# Fitting a helical minibinder to the surface of GreA

A protein surface that mixes hydrophobic side chains, charged groups and exposed backbone poses a chemical problem: a binder must cover the nonpolar parts without leaving the polar ones short of partners. The site considered here, formed by strands, loops and helices, belongs to transcription elongation factor GreA from candidate phyla bacteria. The binder was a helical protein of 78 residues.

Target sequence: MNKHKHEVTPEGFKKLEEELKKLKTVDRPAIVKRMAEARELGDLSENADYHDAREQLAFLEGRIQEVEAMIKNAQVVNVKTGGDTVQMGSKIDLTVAGKKINFEIVGVNEGDPTQGKISSESPVGSSLIGRRKGEVVEVKTPGGIVKYKIEAVK

Starting binder: SDEDERLEEIAILLLFQFGKHPKVVRFVKKVRRALEKGDIRALKKALRGIVNAAKKALSYYPFQEDAKKIGKELEKAQ

Predicted starting complex, target first:
Amino acid sequence: MNKHKHEVTPEGFKKLEEELKKLKTVDRPAIVKRMAEARELGDLSENADYHDAREQLAFLEGRIQEVEAMIKNAQVVNVKTGGDTVQMGSKIDLTVAGKKINFEIVGVNEGDPTQGKISSESPVGSSLIGRRKGEVVEVKTPGGIVKYKIEAVK
Amino acid sequence: SDEDERLEEIAILLLFQFGKHPKVVRFVKKVRRALEKGDIRALKKALRGIVNAAKKALSYYPFQEDAKKIGKELEKAQ
């Protein structure tokens, strides 16, 4: 298990707890029911619905374990603003590949790229922590190397 | 187009966020290559792959909610 603490806001921690409860009390029973229904339709070895449900259950069990670990290792912190060093809660303006991008650094499991929220535990998010305006950084990610320039920290 | 630019921004932020899940890495690599080439058709294809994978994957696939939002942006940029 990962022993390192992960910073989250009080709101982010509450969302993790709510997700875990939903996974265990709603989503898991629903998948188990779906498997049972597919089982009643006959030959399980050739039943696509049954195999689909089994795969879904495996992913769900993995997600439950992941969320349980996040909750166990969570360090609830208040967001600070106004500094010139990147930290959780900072709003960042970047230039990457000739494009201007802005986003907010958020806690673990709080990332939402479509709303401009990048987790402090993500490859790029973690590389930003502690950096200042004007720095150019290269980050190795599974998708390749990302090079960016920090234009502003708010 | 404005919709294409929005997709590029989302794709860049996707690269920033989704780097640690083995089952999504192949789509992330395709998005990166499309952005590097400035190839909007390849970018849309890679993003559509993410949406299709999310439709077929379990509801708890790490980027399921993001995939739904990407799908809506793709419809705007068709």

All structures and effects on binding were computed rather than measured, and are best read as a prediction model's plausible guesses. Each mutant was made from, and compared with, the best design up to that point, called the current lead.

## The first helix and the target's strands

The binder substitutions Glu9 to Val and Gln17 to Thr were together predicted to be deleterious. In the starting design, Glu9 rested against target Ile101, while Gln17 touched target Pro113 and hydrogen-bonded to the backbone of target Ser119. Both replacements are short and β-branched, which may have cost reach and helix stability. The mutant could not be placed reliably on the target, however, and neither substitution could be blamed alone.

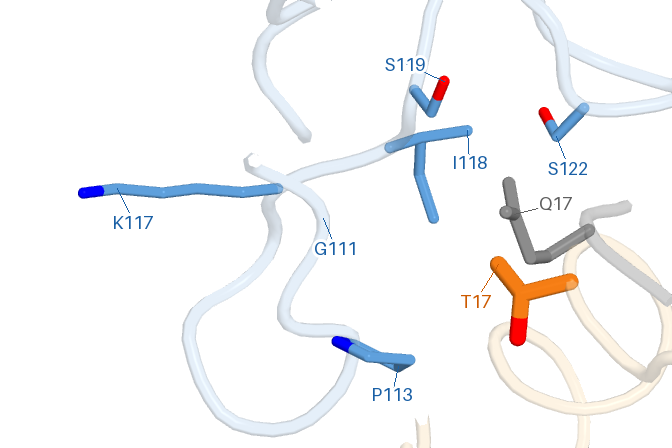
Binder Gln17 to Thr, with the old side chain gray, the new one orange and target residues, including Pro113 and Ser119, blue. These views use one predicted model apiece and draw its polar contacts as dashes; the text goes by what most predictions agree on, which may be fewer bonds.

The mutant combining Phe16 to Met with Pro62 to Lys was predicted to bind far more tightly, and it became the current lead. Like the phenylalanine, Met16 lay against target Phe103, Ile118 and Val124. It exchanged target Leu94 for Tyr148, and its backbone hydrogen bond moved from target Ser122 to Val124. In the binder's fourth helix, where Pro62 had no stable partner, Lys62 met target Asn109 and hydrogen-bonded to the backbone of Gly111. The gain could have come from either position or both.

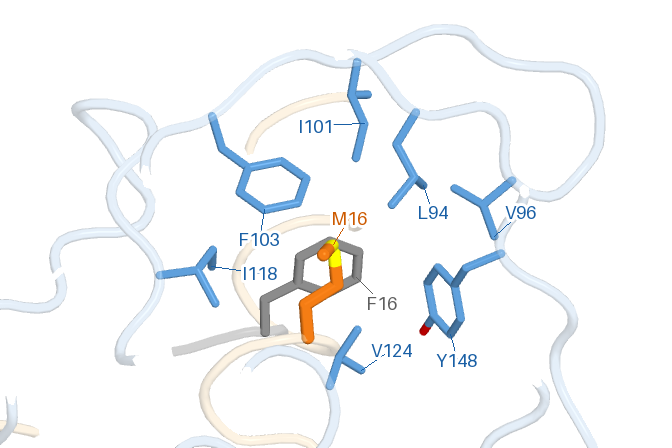
Binder Phe16 to Met among target Phe103, Ile118, Val124 and Tyr148.

Much weaker binding was predicted for Glu8 to Gln with Ile12 to Phe. The neutral Gln8 gave up a salt bridge to target Lys99. Phe12 kept the isoleucine's contacts with target Val96, Lys99 and Ile101 and added Ala97. The lost charge pair, the bulk of the ring, or both may have outweighed this extra packing.

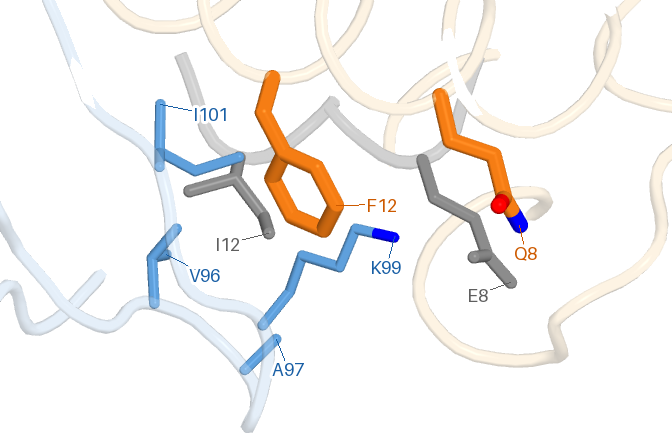
Binder Glu8 to Gln and Ile12 to Phe beside target Val96, Ala97, Lys99 and Ile101.

## The flanking helices

Arg32 to Pro, in the binder's second helix, was predicted to be severely damaging. Both residues touched target Val146, but contacts shifted elsewhere: binder Ile10, Lys62 and Asp66 lost their packing against target Thr114, Asn109 and Pro113, respectively. Proline lacks the amide hydrogen that a helix needs, so a distorted backbone was a likely cause.

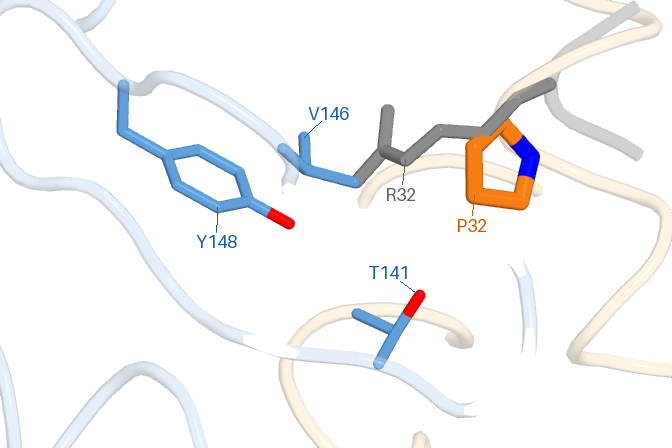
Binder Arg32 to Pro near target Thr141, Val146 and Tyr148.

Tyr61 to Ser was predicted to be neutral. The tyrosine, in the binder's fourth helix, had lain against target Phe59 and Arg63, whereas the small serine found no lasting partner. Binder Leu58 also parted from target Phe59, suggesting that this patch contributed little.

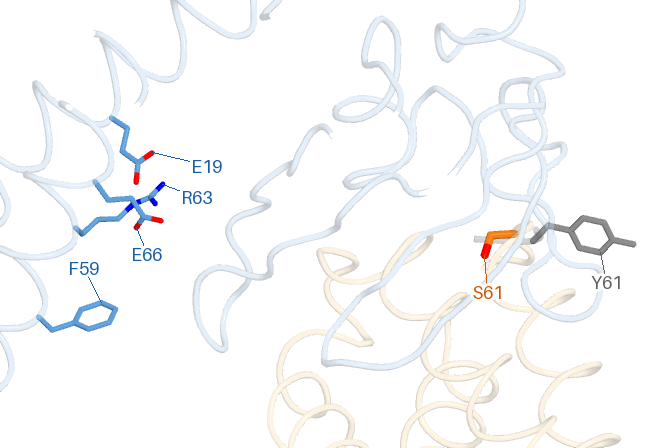
Binder Tyr61 to Ser near target Phe59 and Arg63.

Tighter binding was predicted for Arg32 to Glu, which was carried into the current lead. The arginine's packing against target Val146 gave way to a hydrogen bond between Glu32 and target Thr141. A carboxylate is a good hydrogen-bond acceptor, and it probably suited this loop better than a long, positive side chain.

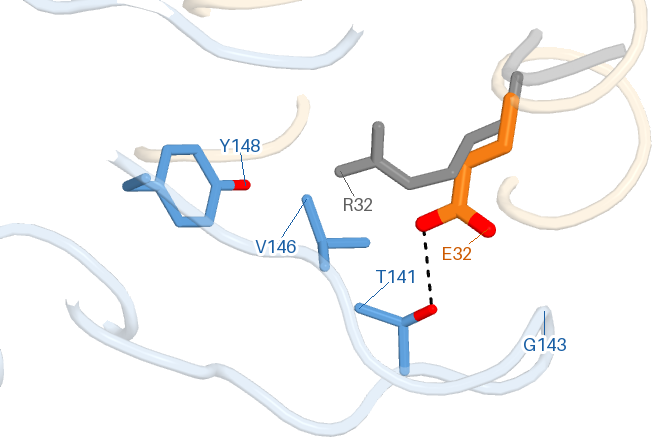
Binder Arg32 to Glu beside target Thr141, Gly143 and Val146.

The Ile70 to Asn mutant was predicted to bind far more weakly. Ile70 had only grazed target Thr114, and Asn70 made no persistent contact. Yet Lys62, on the same binder helix, lost its hold on target Asn109 and Gly111. The isoleucine may have positioned this helix through hydrophobic packing within the binder, a role that polar asparagine would fill poorly.

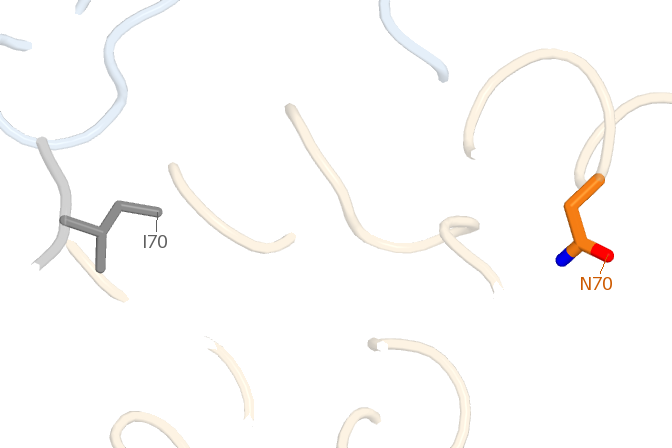
Binder Ile70 to Asn, with the old binder overlaid on the new pose and no target residue near enough to draw.

Val28 to Met, in the second helix, was predicted to be deleterious. The compact valine had touched target Pro142, but the longer methionine did not settle against the target. Binder Lys29 took up the contact with that proline, while binder Ile12 and Phe18 lost target Val96 and Pro113, respectively. The added length may have shifted the way the binder sat.

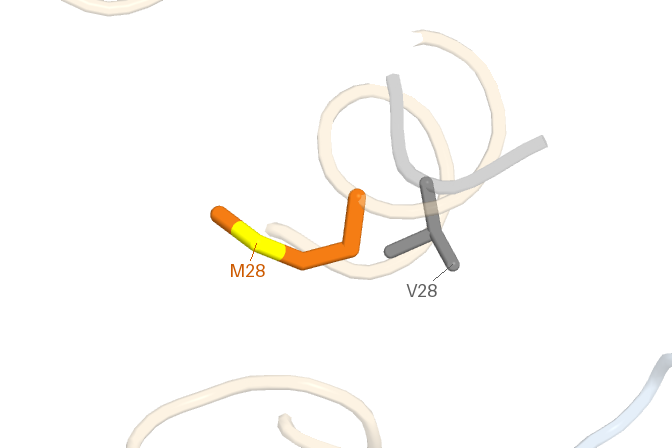
Binder Val28 to Met, with the old binder overlaid on the new pose and no target residue within drawing range.

## The central patch and its rim

For Gln17 to Arg, the prediction was much weaker binding, and no dependable arrangement of the complex emerged. The glutamine had lain against target Pro113 while hydrogen-bonding to the backbone of Ser119. Arginine is longer and charged, and probably could not reproduce that fit. The earlier mutant carrying the shorter threonine was also consistent with a need for glutamine's particular reach.

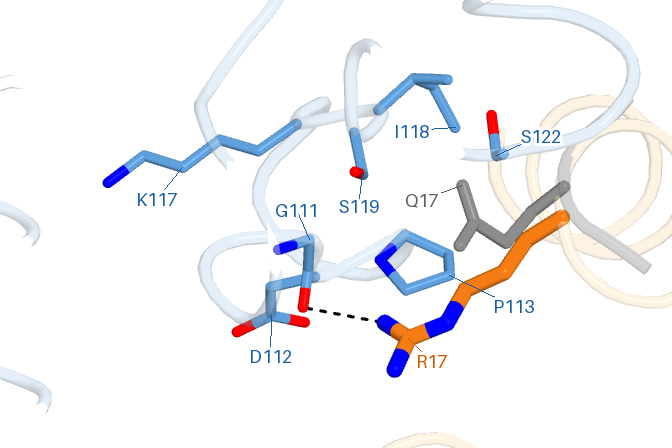
Binder Gln17 to Arg near target Pro113, Ile118 and Ser119.

Met16 to Phe with Leu58 to Met was predicted to be tolerated, without displacing the current lead. Phe16 kept the methionine's contacts and added target Leu94 and Ile101, while Met58, in a binder loop, lost the leucine's contact with target Phe59. Unless opposing effects cancelled, the hydrophobic patch accepted either residue at position 16. This hinted, without proof, that Lys62 had mattered in the earlier gain.

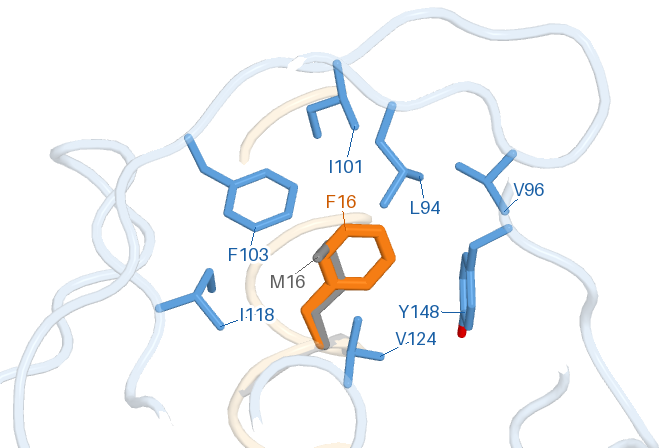
Binder Met16 to Phe, overlaid on the new pose, among target Leu94, Ile101, Phe103 and Val124.

Pairing Leu14 to Phe with Glu32 to Lys was predicted to be strongly deleterious. Phe14 pressed against target Pro113, which the leucine had scarcely reached. Lys32 traded the hydrogen bond with target Thr141 for one to the backbone of Gly143 and a contact with Val146. Binder Lys62 also lost its packing against target Asn109. This mutant alone could not separate the two substitutions.

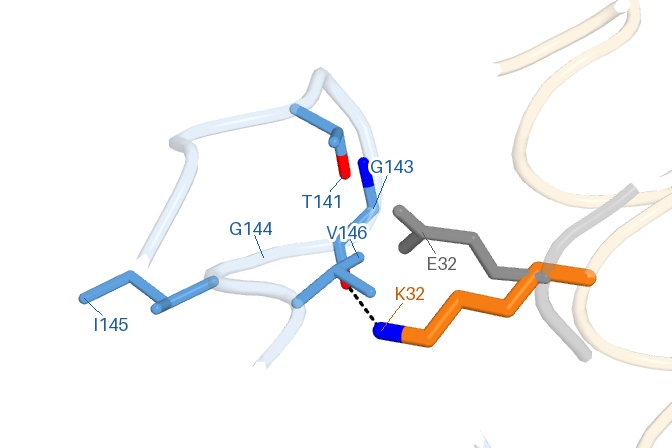
Binder Glu32 to Lys near target Thr141, Gly143 and Val146.

Ile12 to Val left predicted binding essentially unchanged and was not retained. One carbon smaller, the valine kept target Ile101 but no longer reached Val96 or Lys99. Binder Glu9 and Leu13 closed in on target Ile101, perhaps making up the difference.

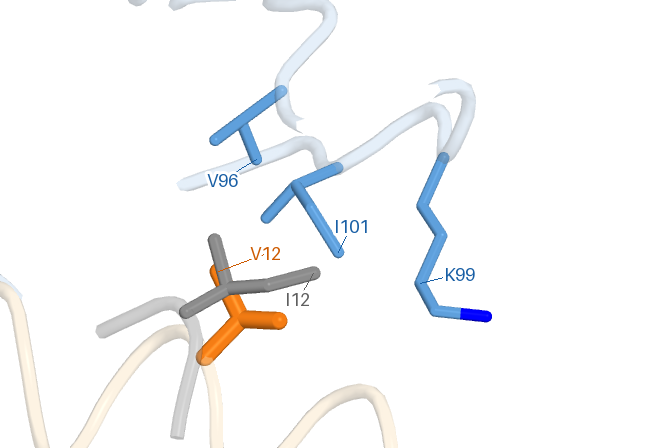
Binder Ile12 to Val beside target Val96, Lys99 and Ile101.

On its own, Glu32 to Lys was predicted to weaken binding. The lysine again hydrogen-bonded to the backbone of target Gly143 and touched Val146, in place of the glutamate's bond to Thr141. Both lysine and arginine thus fell below glutamate, suggesting a preference for an acceptor or a negative charge. The larger loss in the double mutant implied that Phe14 had added a cost in that setting.

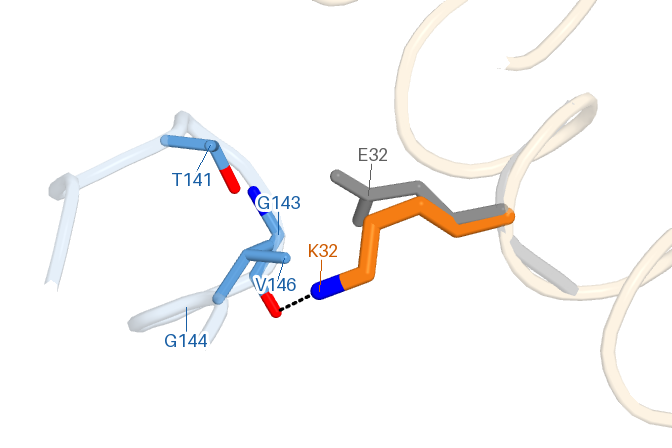
Binder Glu32 to Lys, overlaid on the new pose, with target Thr141, Gly143, Gly144 and Val146.

## The target's helices and the Pro113 loop

Ser59 to Pro with Tyr61 to Phe was predicted to be neutral, and the current lead stayed as it was. Binder Pro59 met target Phe59, where the serine had made no regular contact. Lacking the hydroxyl, the ring at position 61 moved from target Phe59 and Arg63 to Leu23 and Leu60. This helical surface seemed to accept several arrangements about equally.

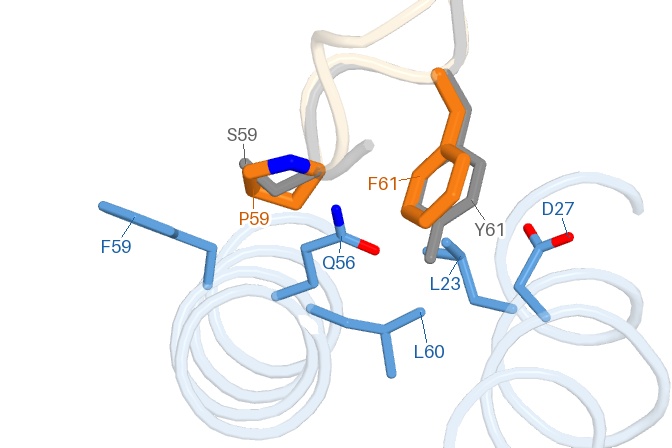
Binder Ser59 to Pro and Tyr61 to Phe, overlaid on the new pose, near target Leu23, Phe59 and Leu60.

Leu13 to Val, in the first helix, was predicted to be damaging. The leucine had spanned target Phe103, Pro113 and Ile118, but valine fell short of Phe103. Binder Gln17 also lost its packing against target Pro113. The shorter side chain probably left the hydrophobic patch underfilled.

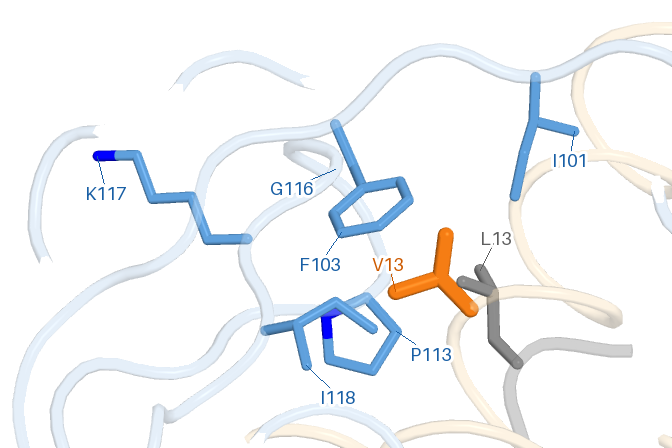
Binder Leu13 to Val among target Phe103, Pro113 and Ile118.

Phe18 to Tyr was predicted to be advantageous, and this mutant became the current lead. Both rings lay against target Pro113, and the added hydroxyl showed no hydrogen bond to the target, so local contacts did not explain the gain. Elsewhere, binder Pro22, Lys23 and Tyr60 gathered against target Phe59, which may have contributed.

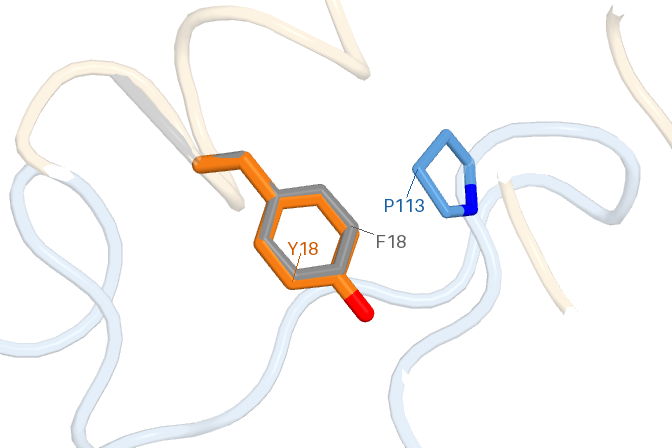
Binder Phe18 to Tyr, overlaid on the new pose, beside target Pro113.

## The whole interface

The best design carried Phe16 to Met, Phe18 to Tyr, Arg32 to Glu and Pro62 to Lys. It was predicted to bind far more tightly than the starting design, and its interface was modelled with confidence.

Final binder: SDEDERLEEIAILLLMQYGKHPKVVRFVKKVERALEKGDIRALKKALRGIVNAAKKALSYYKFQEDAKKIGKELEKAQ

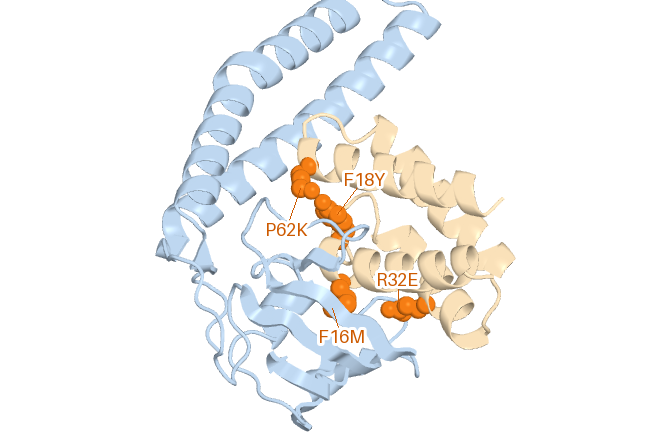
The final complex, with the target pale blue, the binder pale orange and side chains that differ from the start as orange spheres.

The predictions favored a first helix that covered the target's Phe103 and Ile118 patch with leucine at binder position 13 and a large hydrophobic residue, methionine or phenylalanine, at 16. Beside these, they favored glutamine at 17 to hydrogen-bond with target Ser119, and tyrosine at 18 against target Pro113. On the flanks, the preferred binder residues were compact Val28, acidic Glu32 facing target Thr141, and hydrophobic Ile70. Binder Lys62, reaching target Gly111, and Glu8, paired with target Lys99, also belonged to the favored designs, although neither was tested alone. Binder positions 58, 59 and 61 appeared permissive, and position 12 accepted isoleucine or valine.

The predictions disfavored proline or a positive charge at binder position 32, arginine at 17, a shorter side chain at 13, a longer one at 28 and a polar one at 70. Phenylalanine at 12 or 14 was also suspect, though each appeared only in a double mutant.